# Nanobody design against an ABC transporter domain-containing protein

Target, ABC transporter domain-containing protein: MTPPELRVENVTLRFGGIRALDDVSFTVGSGSLHALIGPNGAGKSSCFNVISGLYRANTGSVRLGDTVLSGLPPHRLARLGVGRSFQNAALSPGSTVLDNVMLGRHALTKGGFLACGLRLPWTVRAERRHSARVREICDFLGIGGLVDLPVGALPYGAVKRVDLARALAVEPVLLLLDEPAAGMNATETAELAGTIRDVRDELGISILLVEHDMGLVMGIADRVTVLDFGKRIADGTPAEVQSDPDVIRAYLGTEATA

Starting nanobody, numbered sequentially along the chain: QLQLVESGGGLVQAGGSLRLSCTASGRPAYLGWFRQGPGKEREFVASISFSGRNTYYADSVKGRFTISRDNAKNTLYLQMNSLKSEDTAVYYCAKTRGPFGADEAPDPDEYDVWGKGTRVTVSS

Predicted starting complex, target first:
Amino acid sequence: MTPPELRVENVTLRFGGIRALDDVSFTVGSGSLHALIGPNGAGKSSCFNVISGLYRANTGSVRLGDTVLSGLPPHRLARLGVGRSFQNAALSPGSTVLDNVMLGRHALTKGGFLACGLRLPWTVRAERRHSARVREICDFLGIGGLVDLPVGALPYGAVKRVDLARALAVEPVLLLLDEPAAGMNATETAELAGTIRDVRDELGISILLVEHDMGLVMGIADRVTVLDFGKRIADGTPAEVQSDPDVIRAYLGTEATA
Amino acid sequence: QLQLVESGGGLVQAGGSLRLSCTASGRPAYLGWFRQGPGKEREFVASISFSGRNTYYADSVKGRFTISRDNAKNTLYLQMNSLKSEDTAVYYCAKTRGPFGADEAPDPDEYDVWGKGTRVTVSS
Repeated sequence: MTPPELRVENVTLRFGGIRALDDVSFTVGSGSLHALIGPNGAGKSSCFNVISGLYRANTGSVRLGDTVLSGLPPHRLARLGVGRSFQNAALSPGSTVLDNVMLGRHALTKGGFLACGLRLPWTVRAERRHSARVREICDFLGIGGLVDLPVGALPYGAVKRVDLARALAVEPVLLLLDEPAAGMNATETAELAGTIRDVRDELGISILLVEHDMGLVMGIADRVTVLDFGKRIADGTPAEVQSDPDVIRAYLGTEATA
Repeated sequence: QLQLVESGGGLVQAGGSLRLSCTASGRPAYLGWFRQGPGKEREFVASISFSGRNTYYADSVKGRFTISRDNAKNTLYLQMNSLKSEDTAVYYCAKTRGPFGADEAPDPDEYDVWGKGTRVTVSS
């Protein structure tokens, strides 16, 4: 019932001579909506990719409860209940919403890819069960009426909700969201923010949200970690972070440099 | 913080009908009805998914009871037809954090928010 904590402990990541992350630590509390923010180039995407198993940190560790996630491939994380989305969703625009979201559940299929390709009876029964669950997820996210449409036919805001549905398709205990509101107007952002809060509250899961827009973060996050130049410069409530002089300087410094 | 409030209980003759309602203060995902008869343990009656498309019923009520929901009003319903004396119980609305689209009733231990209950008495 209670989701485990995510612990990022002393994570350092290098790309050649560049430290993308420099001794980064923070905790996503059980059932918390936690935001990771910072200026462009601050290391948010690198941190997200280390947590999600796409990058291997040079030092440090990532834990989900008692389980070490660092060093595990992404498909193993899905089995541990880690759902994720990405800033640039790799959706198949010619395939339906249902088909795209169903890709998130293939790791849960007992029959594997070979059995699914042959359409064996237990695979067909499992697929019907998975399809029913995906439709419920889509209805919860307000895109249930769109499940049979090609993704390429959708307005941009609906495409972002399809990516969220795919991340939820693993039925996670921890949901990782990479700039889910990117490219949305204020109304769409507010609606998505409410949906993300509903996901946390009604599914009882932990959420790590990567964003650089403070407006969204201030409205829904329980806690915020701020990165700058690969280092954690603040960790606190939204109100504490918003008034932190180091945070203000980091965003002003990026504006002045650009 | 989510609250569930049942209503619609009362006295009804065997063979009769009664409709229970449960109003939620929030936007619950997976809801169910339970009941506790005199001197008995609380037992599952029915559950419904967020969309209303997936329903599950205890064998003792199949064909007689219908669960439904109105998400615009955050309200869960139980239509009880062909009532029997063994249907006499306090009926509870409950919410779980279980998965969307469950093909089976969630384990009773998975329900974490409960209403106060509404009494249904079926007279013979």

Every structure and binding outcome described here was computed, and none was measured.

## CDR3 and CDR2

Round 1 introduced K95I at the base of the binder's CDR3 and P99Y within that loop. By the model, the variant was less likely to bind than the starting design, which remained the parent. Neither sequence could be placed reliably on the target, so contacts could not explain the difference.

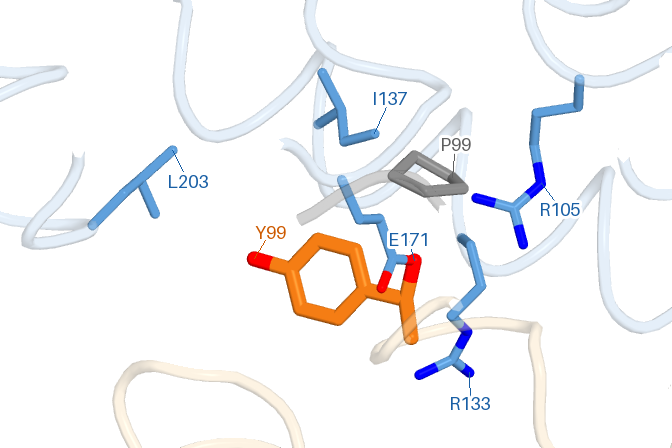
P99Y near target R133, I137 and L203, with the old binder laid onto the new pose; the old side chain is gray, the new one orange and target residues blue. Here and below, any dashes link polar atoms that lie close in one sampled model; some don't hold up in repeat predictions, and the text doesn't count them.

Round 2 paired K95R with F100W in CDR3, and the model judged the result far more likely to bind. A defined pose emerged, in which R95 formed a salt bridge with target E202, while W100 lay against target I137, E171 and L203 and made a backbone hydrogen bond to target R133. Arginine may have engaged the carboxylate better than lysine, and the larger indole may have covered more nonpolar surface. Their contributions were not separated, and both entered the new parent.

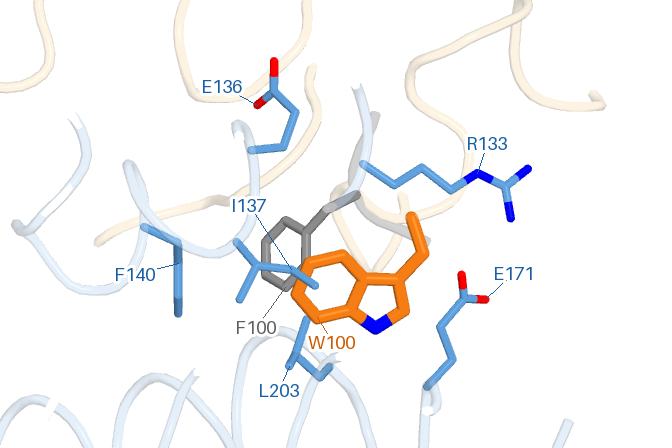
F100W among target R133, I137, F140, E171 and L203.

Round 3 tried F50K in CDR2, which made predicted binding far less likely and was discarded. The parent's F50 had rested against target D139 and F140, whereas the lysine variant had no reliable placement. A positive charge might seem suited to a nearby aspartate, but the ring's packing apparently mattered more.

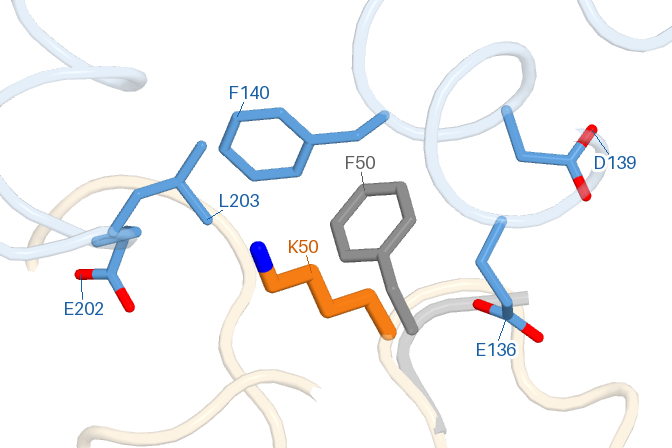
F50K near target E136, D139 and F140, with the variant laid onto the parent's pose.

In round 4, the CDR3 mutation P99S gave a design more likely to bind, by the model, and was carried forward. Neither proline nor serine held a steady contact with the target. Nearby, binder A102 gained packing against target A132 and R133, while W100 lost its backbone hydrogen bond to that arginine. Removing proline's constraint may have let the loop settle differently.

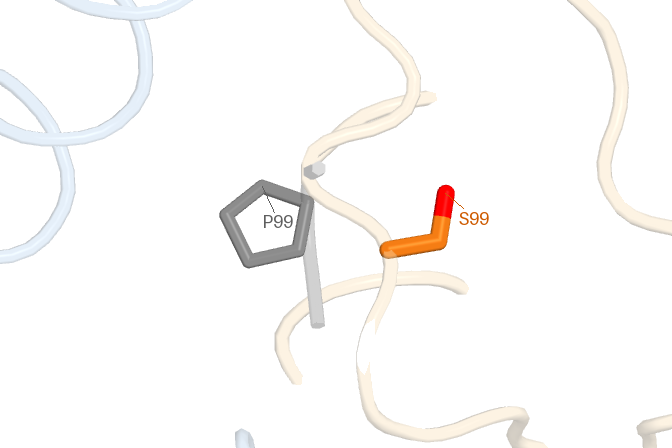
P99S, with the old binder laid onto the new pose and no target residue close enough to be drawn.

## CDR1 and the neighbouring loops

Round 5 combined P28L in CDR1 with A102Q in CDR3. The model rated this pair far less likely to bind, and the parent stood. L28 packed against target E202, which proline had only grazed, but Q102 lost alanine's contacts with target A132 and R133. W100 regained its backbone hydrogen bond, yet binder A29 lost its packing against target F140 and E202, and binder N54 lost a hydrogen bond to target E136. These scattered losses suggested a shifted fit in this parent, attributable to neither mutation alone.

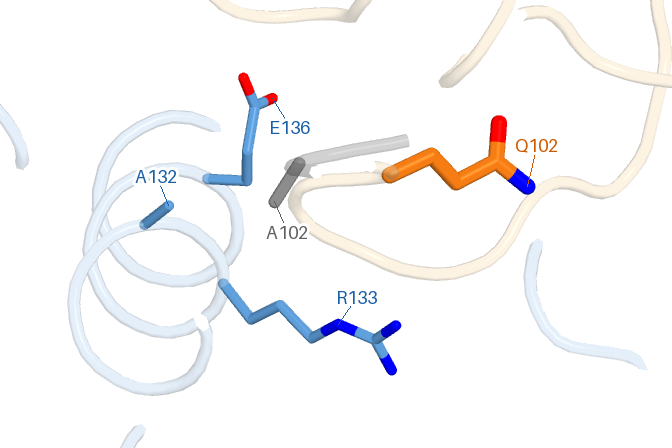
A102Q beside target A132, R133 and E136.

Round 6 put P28L together with S51T and R53S in CDR2; binding became far less likely in the model, and the set was dropped. The variant had no dependable pose. In the parent, S51 had made two hydrogen bonds with target E136 and packed against target D139, while R53 formed a salt bridge with that aspartate. Losing the charge or crowding the serine's site with a methyl group could each have contributed.

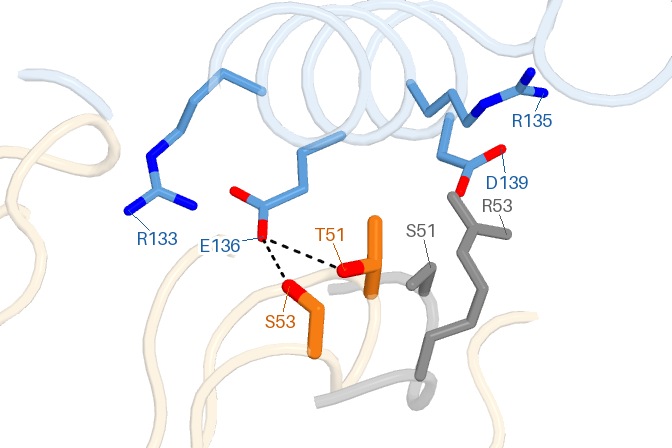
S51T and R53S near target R135, E136 and D139.

Round 7 brought A29V and Y30I in CDR1 together with A102Q. This combination was more likely to bind, by the model, and became the parent. V29 kept alanine's packing against target F140 and E202 and its backbone hydrogen bond to E202. Binder position 30 had no steady contact before or after, Q102 only brushed target R133, and binder R97 lost its packing against target G204. Valine may have filled its site more fully, but the contacts did not clearly explain the gain.

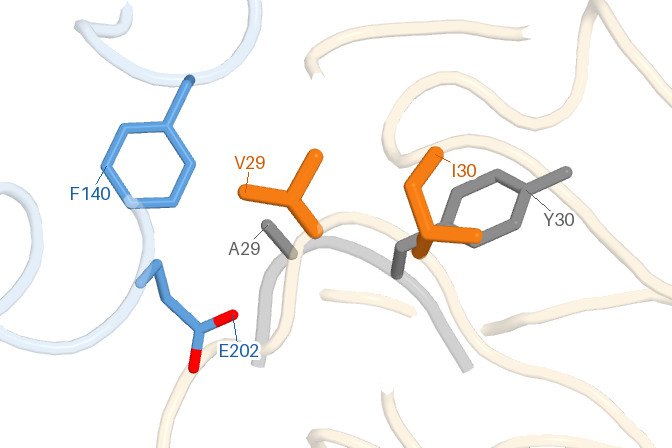
A29V and Y30I with target F140 and E202.

Round 8 tested P28L alone, leaving the predicted likelihood of binding about the same. Leucine turned a glancing contact with target E202 into packing, and binder R27 gained a hydrogen bond to target T195. The added contacts brought no clear benefit, so the parent was retained.

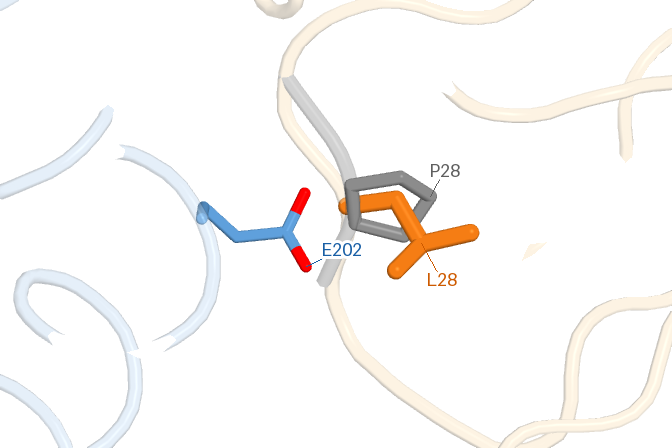
P28L beside target E202.

With P28L and the CDR3 mutation D109E, round 9 produced a design that the model found about as likely to bind as the parent. The L28 packing and the bond from R27 to target T195 reappeared, while neither acid at binder position 109 engaged the target steadily. Lengthening that side chain appeared neutral, and the parent stayed as it was.

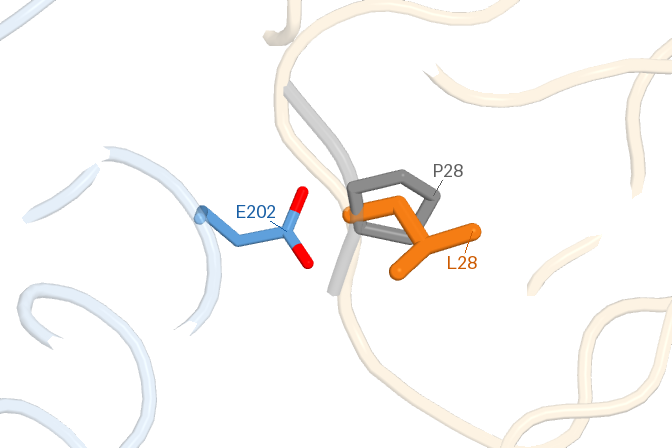
P28L, from the pair with D109E, next to target E202.

## The loops along target R129 to F140

Round 10 changed all three loops through R27K, F50L, G101W and D103A. The variant was far less likely to bind, by the model, and was set aside. No trustworthy pose remained. In the parent, R27 had contacted target F140 and formed a salt bridge with target D198, F50 had packed against target D139 and F140, G101 had skimmed target R133, and D103 had paired with target R129 and R133. Lost charge pairing, reduced packing and added bulk were all plausible causes.

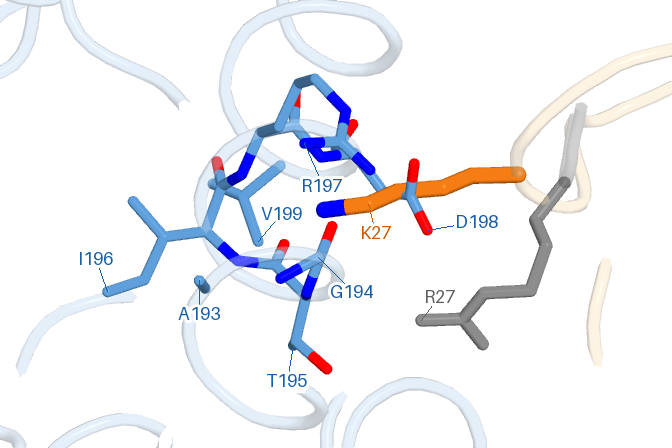
R27K near target G194, T195 and D198, with the variant laid onto the parent's pose.

Round 11 tried F50W, G98A, W100F and D103P, a set that the model found far less likely to bind and that was not kept. Both exchanged aromatics retained their packing partners, but position 50 lost its backbone hydrogen bond to target E136. A98 lacked glycine's main-chain hydrogen bond with target E202, and P103 gave up both salt bridges. Binder R27 gained packing against target D198, while R97 lost it against target E202. Preserving aromatic contact apparently could not offset the polar losses.

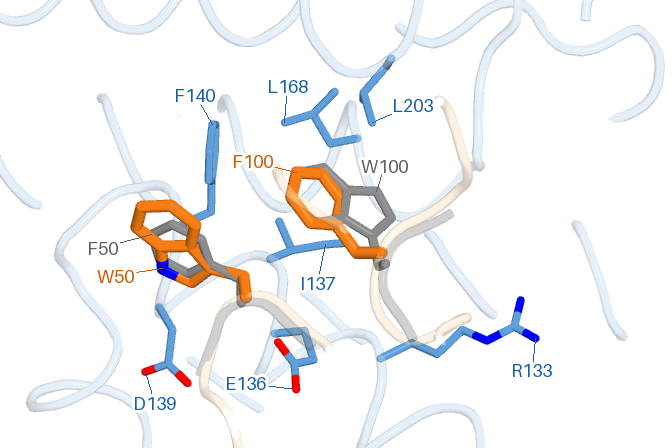
W100F and F50W with target E136, I137, D139, F140 and L203.

In round 12, S51Y and G98Y left the design far less likely to bind in the model, and the parent was unchanged. S51 had hydrogen-bonded to target E136 and G98 to the backbone of target E202, but the double mutant could not be placed with confidence. One or both sites probably lacked room for a tyrosine ring.

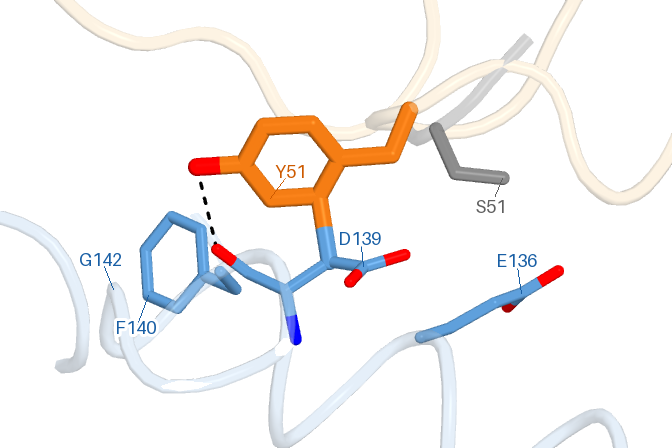
S51Y near target E136, D139, F140 and G142.

## Around target E202 and R133

Round 13 combined P28L and L31M in the CDR1 region, N54T in CDR2 and T96A in CDR3. By the model, the design was more likely to bind, and all four passed into the parent. L28 again packed against target E202, A96 newly grazed it, and binder positions 31 and 54 still had no steady target contact.

Elsewhere, R27 gained its hydrogen bond to target T195, W100 packed against target R133, and Q102 bonded to the backbone of target A132, although D103 lost its salt bridge with target R129. Since P28L alone had been neutral, the gain presumably needed at least one of the other mutations, perhaps acting through loop shape.

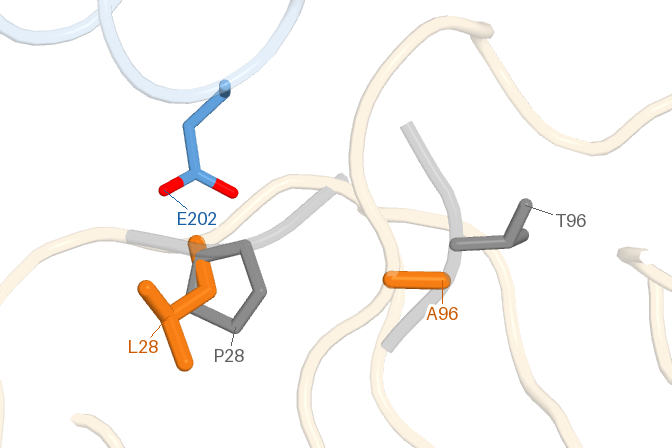
P28L and T96A around target E202.

Round 14 made the single mutation R95G, after which predicted binding was far less likely, so arginine stayed. R95 had both packed against target E202 and formed a salt bridge with it, and without that side chain the pose became uncertain. The charge pair was probably an anchor, though glycine may also have loosened the base of CDR3.

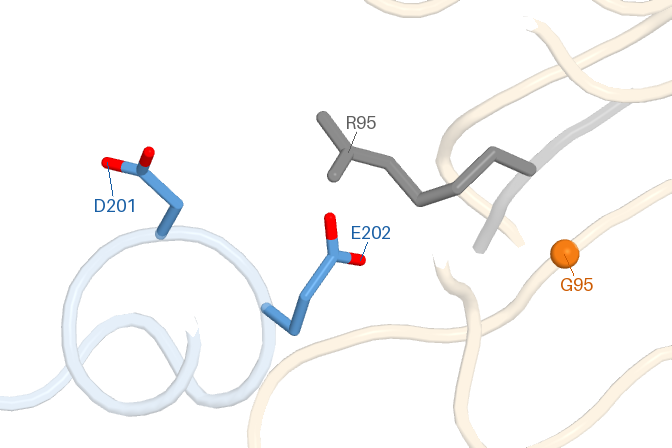
R95G with target D201 and E202.

Round 15 paired F50L with Q102D. The model considered the variant far less likely to bind, and neither mutation was adopted. L50 still lay against target D139 and F140 but lost the backbone hydrogen bond to target E136, and binder S51 lost its packing against D139. D102 traded glutamine's hydrogen bonds to target A132 and R133 for a salt bridge with R133, which also put its negative charge near target E136. That repulsion, a poorer CDR2 fit, or both may have outweighed the new bridge.

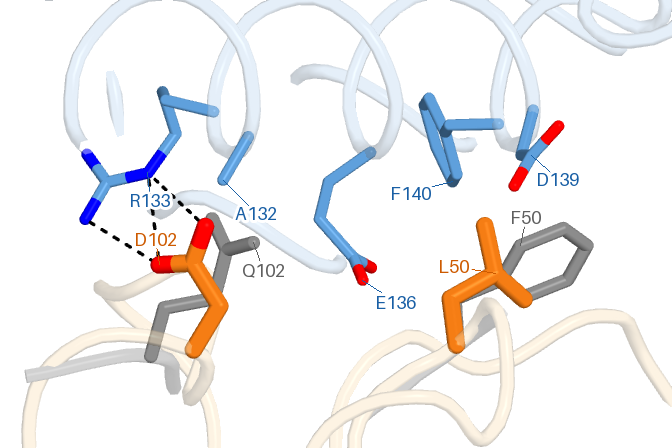
Q102D and F50L with target A132, R133, E136, D139 and F140.

Round 16 introduced G98V and D103Q, making binding far less likely by the model and leaving the parent in place. G98 had bonded to the main chain of target E202 and D103 had paired with target R133; the variant had no convincing pose. A branched side chain may have obstructed the close backbone approach, and glutamine could not supply the charge, but the two effects were not separated.

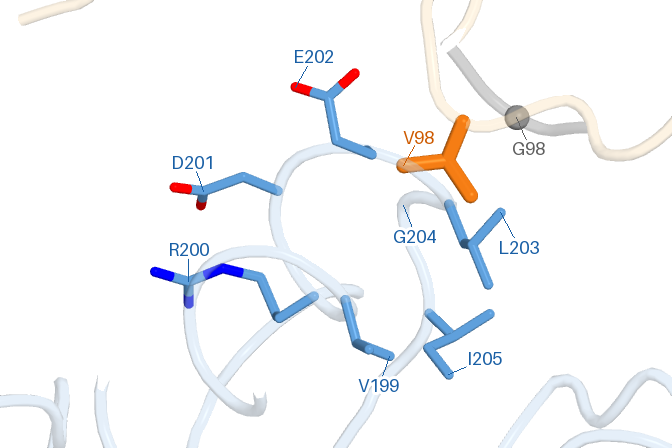
G98V near target D201, E202 and L203, with the variant laid onto the parent's pose.

## The whole interface

The best design came from round 13 and was far more likely to bind than the start, by the model, with a confidently predicted interface. It carried P28L, A29V, Y30I, L31M, N54T, K95R, T96A, P99S, F100W and A102Q.

Final sequence: QLQLVESGGGLVQAGGSLRLSCTASGRLVIMGWFRQGPGKEREFVASISFSGRTTYYADSVKGRFTISRDNAKNTLYLQMNSLKSEDTAVYYCARARGSWGQDEAPDPDEYDVWGKGTRVTVSS

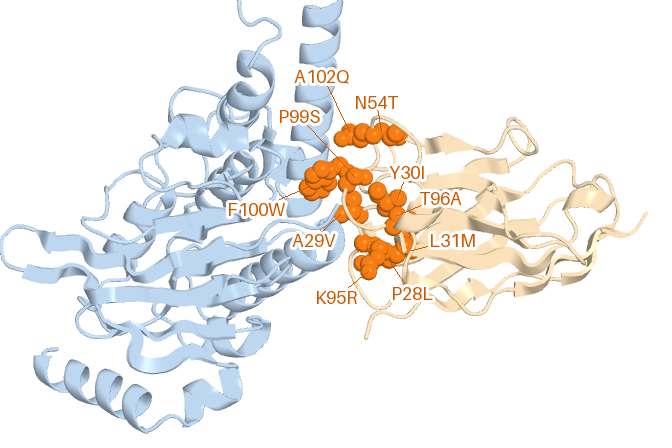
The final complex, with the target pale blue, the binder pale orange and side chains that differ from the start shown as orange spheres.

The predictions favored a binder that covered the nonpolar surface of two helical stretches on the target and matched the surrounding charges. Aromatic side chains supplied the central packing, with W100 against target I137, F140 and L203, and F50 against target D139 and F140, supported by the small hydrophobic V29. Binder arginines 95, 53 and 27 met target E202, D139 and D198 respectively, while acidic D103 and neutral, hydrogen-bonding Q102 met target R133. Small residues suited the close approaches, with S51 at target E136 and G98 at the backbone of target E202.

Single mutations argued most directly against removing the binder's R95 side chain or replacing F50 with lysine. On evidence from combinations only, the predictions also disfavored enlarging S51 or G98, exchanging F50 for leucine or tryptophan, removing the charge of D103, and placing an acid at binder position 102 beside target E136.